Mutations in an antibody Fv directed at an HMA domain-containing protein

The target is an HMA domain-containing protein from a Euryarchaeota archaeon.

Target sequence: MGIFSKTDRFEFNVTGMDCGGCESKLTSAVSSLNGVKSVEASATNGTVVVLAKGQTAHAIVESILGAGFNVVM

Starting Fv, numbered sequentially along each chain: VH: QVQLQQPGAELVKPGTSMKLSCKASGYTFTKYQMHWVKQRPGQGLEWIGMIVIYYDYTKYNENFKSKATLTVDKSSSTAYMQFSSLTSEDSAVYYCVRISPEDYPKSPDGYYWGQGTTLTVSS VL: DIVLTQSPASLAVSLGQRATISCRASESLSDFGRSYLHWYQQKPGQPPKLLIFRVSNLVSGIPVRFSGSGSRTDFTLTINPVEADDVATYYCHQATGRSYTFGSGTKLEIK

Computed backbone of the complex, before any changes:
Amino acid sequence: MGIFSKTDRFEFNVTGMDCGGCESKLTSAVSSLNGVKSVEASATNGTVVVLAKGQTAHAIVESILGAGFNVVM
Amino acid sequence: QVQLQQPGAELVKPGTSMKLSCKASGYTFTKYQMHWVKQRPGQGLEWIGMIVIYYDYTKYNENFKSKATLTVDKSSSTAYMQFSSLTSEDSAVYYCVRISPEDYPKSPDGYYWGQGTTLTVSS
Amino acid sequence: DIVLTQSPASLAVSLGQRATISCRASESLSDFGRSYLHWYQQKPGQPPKLLIFRVSNLVSGIPVRFSGSGSRTDFTLTINPVEADDVATYYCHQATGRSYTFGSGTKLEIK
Repeated sequence: MGIFSKTDRFEFNVTGMDCGGCESKLTSAVSSLNGVKSVEASATNGTVVVLAKGQTAHAIVESILGAGFNVVM
Repeated sequence: QVQLQQPGAELVKPGTSMKLSCKASGYTFTKYQMHWVKQRPGQGLEWIGMIVIYYDYTKYNENFKSKATLTVDKSSSTAYMQFSSLTSEDSAVYYCVRISPEDYPKSPDGYYWGQGTTLTVSS
Repeated sequence: DIVLTQSPASLAVSLGQRATISCRASESLSDFGRSYLHWYQQKPGQPPKLLIFRVSNLVSGIPVRFSGSGSRTDFTLTINPVEADDVATYYCHQATGRSYTFGSGTKLEIK
């Protein structure tokens, strides 16, 4: 039964995570969105992976930008 | 090599709408942000807005939300800025600016500027 | 939006002397000890050219007579010594992901 298992995976290239608290700041911002199950921010790789239910790339992009980081793809 | 091709000049009447183009070549168009900047004659620079091309995500300066619409055509690697009803206050040079946060702020290549389109709105 | 106010609006400096241009931000630009404040040079009929990024980092190929300093809300571009090729308008610029703004501009002339 797949009706209850619709978790989408989003992966973003993000810059500006060049400090000790940046991953946590970004993670907190994205995690506050409805339906977000996990956020993995890697300053080393410049990536953010989001597992979420009922979310859009636009909302996540806006949250990342609002936290003061940049998104490429 | 990177190129952003903008028309040199456009002359239009007040009250019309039009679309300025910025044709990109020499790089992967969808991997970069495209920004637009306005500069009135003899005046400073104003950021209009940007698009994260891969996601079609747009963000605007509040002062331009009712004036400008930013779009892209991914198949032709072309960014557009469409004006609603033009006035003489819209006469300016308009730059498209490619921004790659990956290179920014380490390199001039992070911000690549078009040569600008001089828009004249005259009755 | 973050407002960047430059002073002076214009200045005239003798060749070989020092020019100092100030940029003040309406709120702190510090983000975990770093400020994304940049300096551009613009000559008539040309797009802006990046001189300095993140306050004090000189772009490769820009003469060492250009330097930047500052923190939080107060930033300075210094040109020492001023040469004839430096006649231009200078802009500070901030880009934080949240907003993108330019300073009011400072026109440098040789007297």

Every structure and binding outcome here is a computational prediction, and none has been measured.

1. VH proline 101, which rests against target Asn70, changes to tyrosine, and VL glycine 97, which grazes target Leu65 and Gly68 to Asn70, changes to leucine. The variant is expected to be a weaker binder than the starting design, which remains the current lead. Tyr101 meets target Thr15 instead, and Leu97 only brushes Leu65, suggesting that the added bulk fits poorly near Asn70.

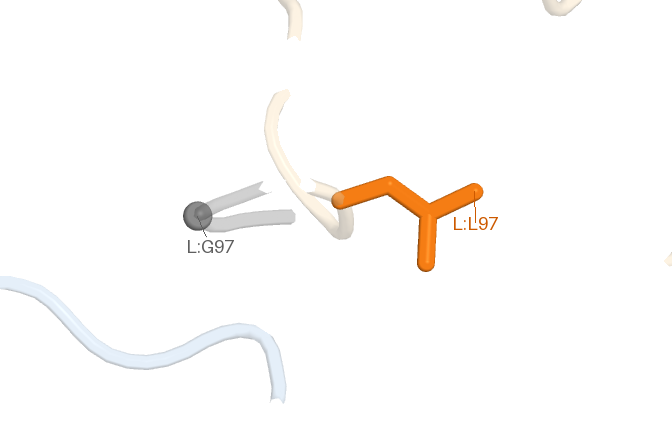
VL glycine 97 to leucine, superposed, with the old residue gray and the new orange; target residues, blue elsewhere, are too distant to appear. These views use one predicted model apiece and draw its polar contacts as dashes; a bond that most other predictions lack is treated as absent in the text.

2. VL aspartate 31 to histidine replaces a salt-bridge partner of target Lys25, and VL arginine 34 to histidine replaces one of target Asp18. Expected binding is about the same, so the current lead stands. His31 has no steady contact, but His34 hydrogen-bonds to Asp18, and the VH Pro101 backbone to target Thr15. These bonds may offset the lost charge pairs.

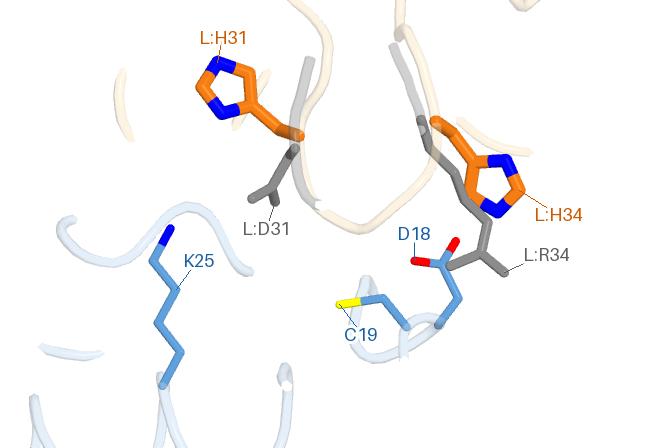
VL arginine 34 to histidine and aspartate 31 to histidine, with target Asp18, Cys19 and Lys25.

3. VH tyrosine 57, lying against His58, Val61, Glu62 and Leu65 of a target helix, changes to methionine. VL arginine 34, which contacts target Asp18 and Cys19, changes to lysine. A far weaker binder is expected, and both mutations are discarded. The complex cannot be modelled reliably. Since lysine preserves the charge, loss of the rigid aromatic ring is the likelier cause.

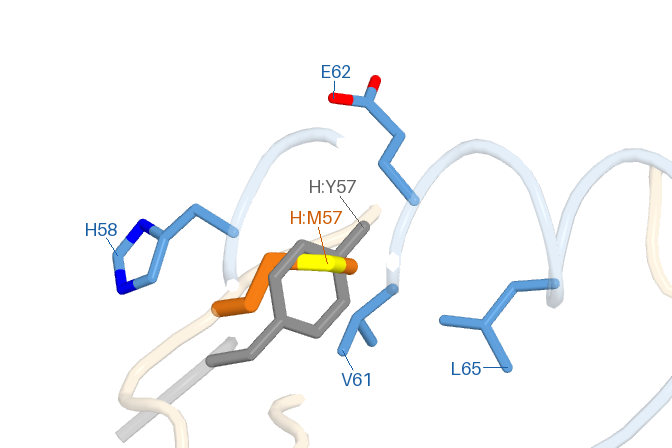
VH tyrosine 57 to methionine, with target His58, Val61, Glu62 and Leu65.

4. VH valine 52, in contact with target Val71, changes to isoleucine, and VL threonine 96, at the fringe of target Gly68 and Phe69, changes to serine. This variant is expected to be a stronger binder and becomes the current lead. Ile52 lightly touches target Val61, Leu65 and Val71, while Ser96 grazes Gly68. VH Pro101 gains a backbone hydrogen bond to target Thr15 and VH Glu102 reaches target Val72, although VH Tyr55 loses its bond to the target Glu11 backbone. A small adjustment of the pose may explain the gain.

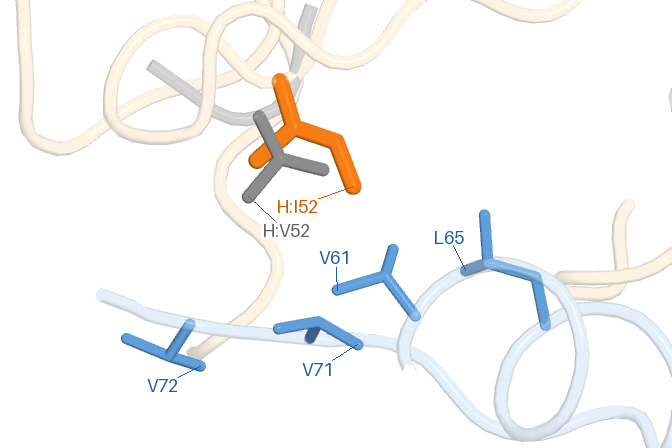
VH valine 52 to isoleucine, with target Val61, Leu65, Val71 and Val72.

5. The mutations are VH threonine 58 to alanine and VH serine 100 to asparagine, neither original residue having a steady target contact. The expectation is a stronger binder, and both join the current lead. The new residues also stay clear of the target, and VL Arg34 loses its salt bridge to target Asp18, so the contacts do not explain the improvement.

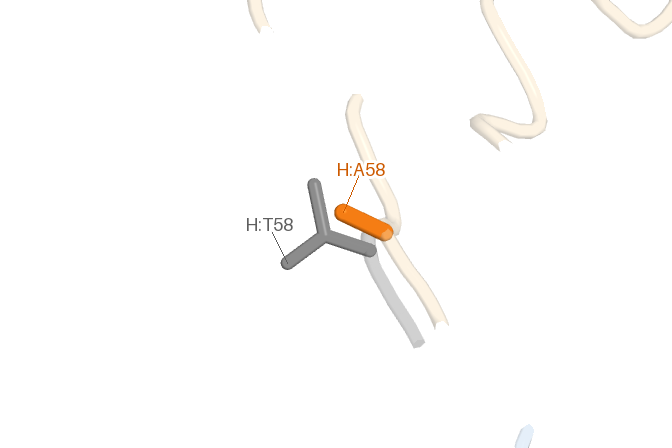
VH threonine 58 to alanine, with no target residue near enough to show.

6. VH lysine 31, against target Met73, changes to arginine. VL arginine 98 changes to leucine; the arginine contacts target Gly66 and Gly68, shares a backbone hydrogen bond with Leu65, and lies near the like-charged Lys25. The variant is expected to be a weaker binder and is set aside. Arg31 keeps Met73, but Leu98 rests only on Leu65, and VL Tyr100 loses its hydrogen bond to target Asn70. These losses may outweigh any relief of repulsion.

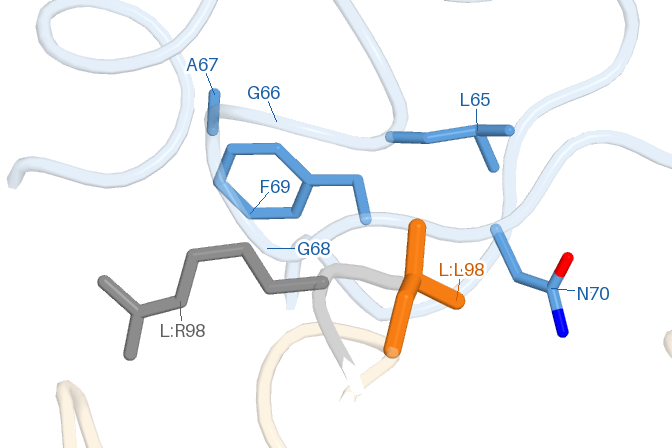
VL arginine 98 to leucine, with target Leu65 through Asn70.

7. VL arginine 98, with those same contacts, changes to phenylalanine, and VL tyrosine 100, hydrogen-bonded to target Asn70, changes to leucine. The result is expected to be a comparable binder, leaving the current lead in place. Phe98 lies against target Leu65, and Leu100 makes no lasting contact. The VL Gly97 backbone now bonds to Asn70, possibly standing in for the tyrosine hydroxyl.

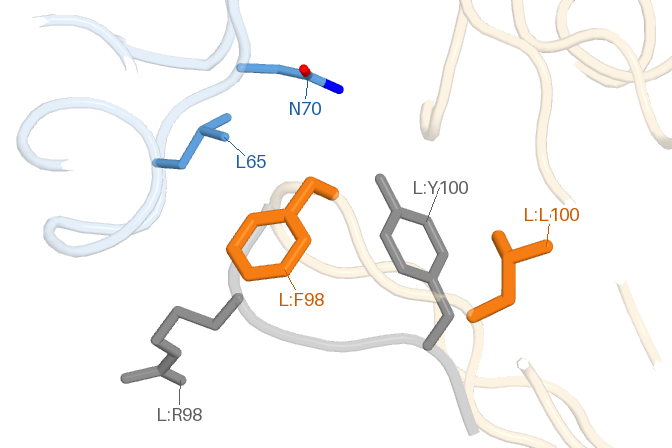
VL arginine 98 to phenylalanine and tyrosine 100 to leucine, superposed, with target Leu65 and Asn70.

8. VH tyrosine 55 changes to valine, and VL aspartate 31, paired with target Lys25, changes to asparagine. The tyrosine sits among target Phe12, Ala57, Val61, Val71 and Met73 and hydrogen-bonds to His58 and the Met73 backbone. A weaker binder is expected, so neither mutation is kept. Val55 retains only the His58 bond and contact with Met73, and Asn31 releases Lys25. Valine is probably too short to fill this hydrophobic site.

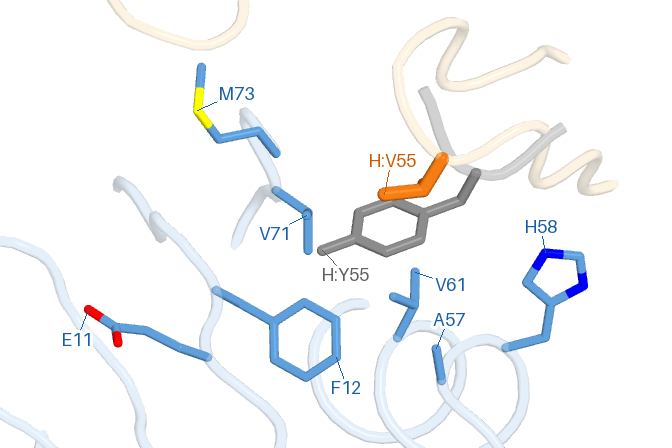
VH tyrosine 55 to valine, with target residues including Phe12, His58, Val61, Val71 and Met73.

9. VL aspartate 31, still paired with target Lys25, changes to glycine, and VL phenylalanine 32, against target Cys19, Gly20, Gly21 and Lys25, changes to serine. The variant is expected to be a stronger binder and takes over as the current lead. Gly31 grazes Lys25, and Ser32 skims the target around Asp18 and Gly68. VL Arg34 gains a backbone hydrogen bond to Asp18, and VH Ile52 settles onto target Val71 and Val72. A slimmer VL loop may allow closer seating, though the two mutations cannot be credited separately.

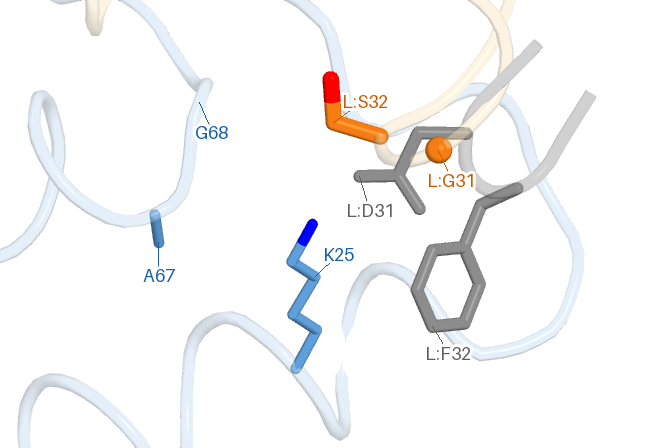
VL phenylalanine 32 to serine and aspartate 31 to glycine, superposed, with target Lys25, Ala67 and Gly68.

10. VH tyrosine 57, on the target helix, changes to glycine, and VL tyrosine 100, bonded to target Asn70, changes to serine. This variant is expected to be a much weaker binder and is dropped. Gly57 makes only glancing contact, and Ser100 loses Asn70. VH Asp56 and Lys59 pick up target His58 and Leu65, but apparently cannot replace the ring.

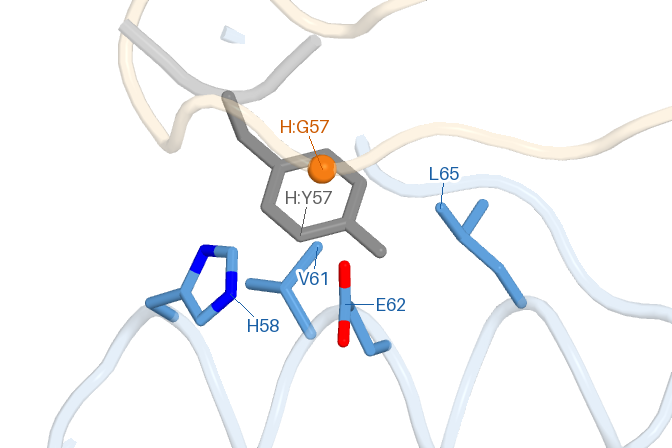
VH tyrosine 57 to glycine, with target His58, Val61, Glu62 and Leu65.

11. VH tyrosine 54, against target Met73, changes to glutamine, and VH aspartate 56, just within reach of target His58, changes to methionine. With a far weaker binder expected, the current lead holds. Both positions keep their contacts, but the intervening VH Tyr55 loses its backbone hydrogen bond to His58, and VH Ile52 leaves target Val72. The mutations may disturb the loop that presents these residues.

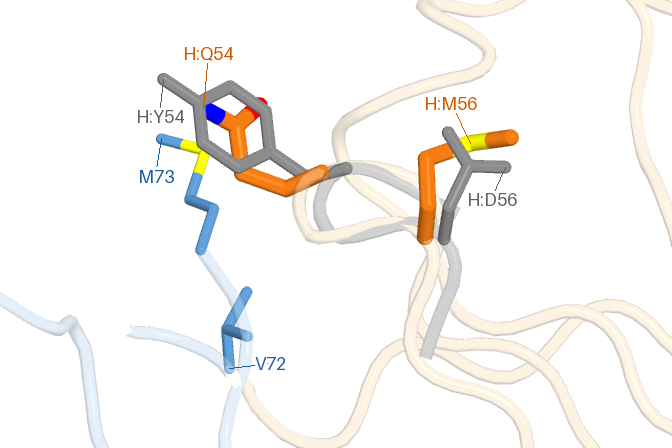
VH tyrosine 54 to glutamine and aspartate 56 to methionine, with target Val72 and Met73.

12. VH glutamine 33, hydrogen-bonded to target Asn70 and the Val71 backbone, changes to tryptophan. VL tyrosine 36, hydrogen-bonded to target Asp18, changes to asparagine. The pair is expected to give a much weaker binder and is not retained. Trp33 keeps the Val71 bond and rests on target Leu65 and Asn70, but the bonds from these positions to Asn70 and Asp18 disappear. VH Ile52 and Pro101 also lose contacts, suggesting crowding by the large ring.

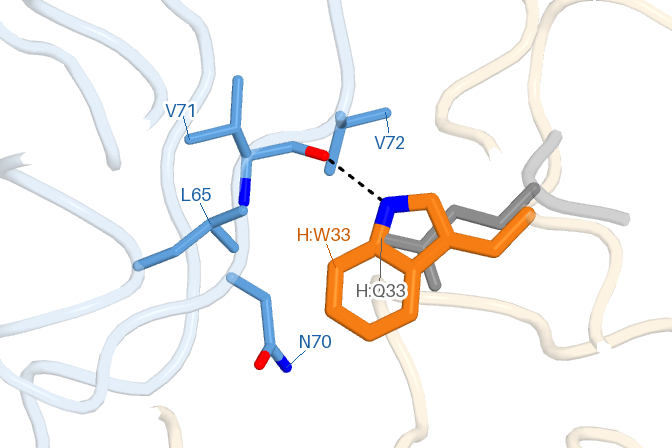
VH glutamine 33 to tryptophan, with target Leu65, Asn70, Val71 and Val72.

13. VH tyrosine 57, covering the target helix, and VL tyrosine 100, bonded to target Asn70, each change to glutamine. Again a far weaker binder is expected, and the current lead is unchanged. Gln57 hydrogen-bonds to target His58 and touches Val61 and Glu62 but misses Leu65, while Gln100 has no steady partner. A polar bond seems a poor substitute for broad aromatic packing.

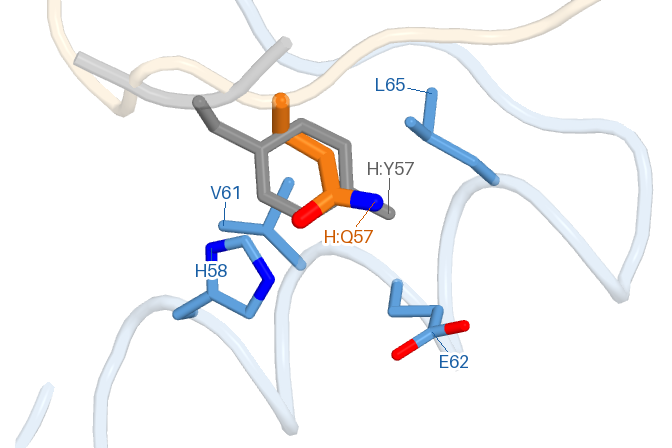
VH tyrosine 57 to glutamine, with target His58, Val61, Glu62 and Leu65.

14. VH tyrosine 54, on target Met73, changes to phenylalanine, and VL glycine 97, close to target Leu65 and Gly68 to Asn70, changes to arginine. The variant is expected to be a much weaker binder and is discarded. Phe54 keeps Met73, and Arg97 contacts Gly68 and Phe69, bonding to the Gly68 backbone. However, VH Ile52 leaves target Val71 and Val72, and VL Arg34 loses its backbone bond to target Asp18. Bulk at position 97 may push the partners apart.

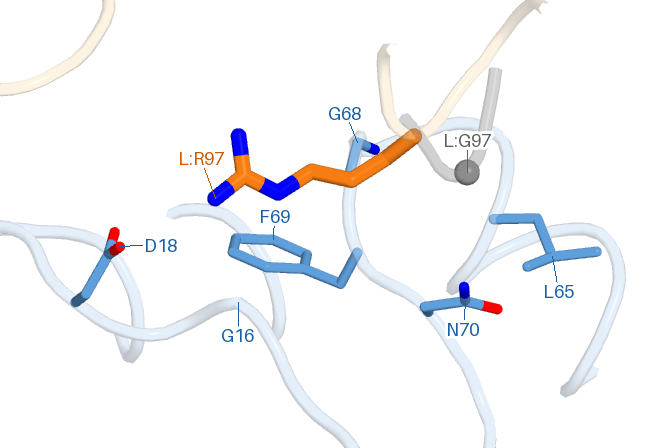
VL glycine 97 to arginine, with target residues including Leu65, Gly68, Phe69 and Asn70.

15. VH tyrosine 57, spanning target His58 to Leu65, changes to isoleucine, and VL glycine 31, grazing target Lys25, changes to alanine. A far weaker binder is expected, so the current lead stays. Ile57 reaches only His58 and Val61, Ala31 makes no steady contact, and VL Arg34 and Tyr36 lose hydrogen bonds to target Asp18. Hydrophobicity alone appears insufficient at position 57.

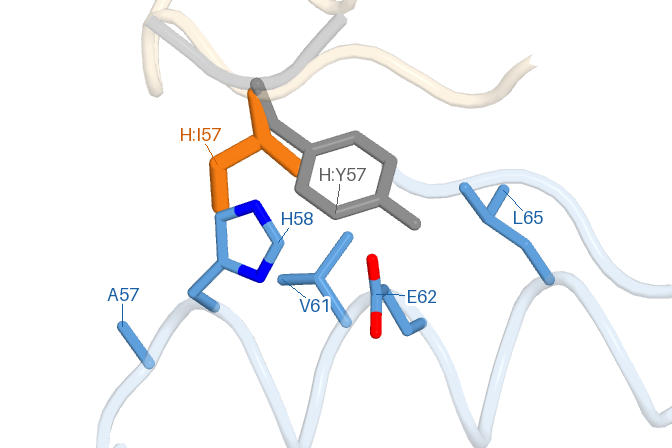
VH tyrosine 57 to isoleucine, with target Ala57, His58, Val61, Glu62 and Leu65.

The best design is variant 9, which has a confidently modelled interface and is expected to be a far stronger binder than the start. It carries Ile52, Ala58 and Asn100 in VH and Gly31, Ser32 and Ser96 in VL.

Final sequence: VH: QVQLQQPGAELVKPGTSMKLSCKASGYTFTKYQMHWVKQRPGQGLEWIGMIIIYYDYAKYNENFKSKATLTVDKSSSTAYMQFSSLTSEDSAVYYCVRINPEDYPKSPDGYYWGQGTTLTVSS VL: DIVLTQSPASLAVSLGQRATISCRASESLSGSGRSYLHWYQQKPGQPPKLLIFRVSNLVSGIPVRFSGSGSRTDFTLTINPVEADDVATYYCHQASGRSYTFGSGTKLEIK

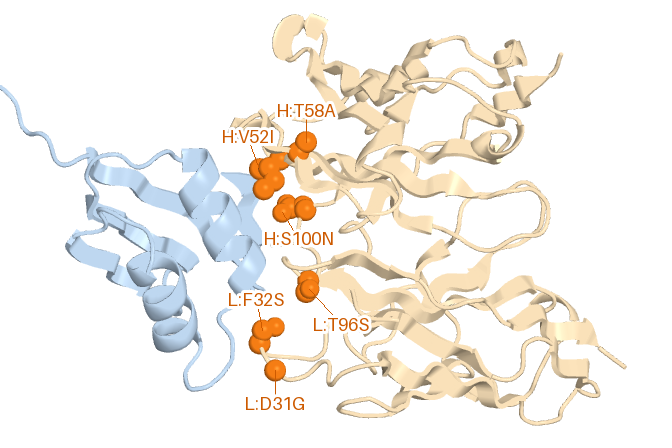
The final complex, with the target pale blue, the binder pale orange and mutated side chains as orange spheres.

The predictions favor large aromatic side chains on the target's hydrophobic face: VH Tyr57 across His58, Val61, Glu62 and Leu65, and VH Tyr55 among Phe12, Val61, Val71 and Met73, flanked by VH Ile52 and Tyr54. They also favor hydrogen-bonding partners for target Asn70 and the Val71 backbone, chiefly VH Gln33, and for target Asp18, supplied by VL Arg34 and Tyr36. Small residues suit VL positions 31, 32 and 97, and a salt bridge to target Lys25 appears dispensable. The changes to avoid are replacing VH Tyr54, Tyr55 or especially Tyr57, and adding bulk at VH 33 or VL 97. Because all mutations come in pairs, these preferences are inferences, firmest where several variants agree.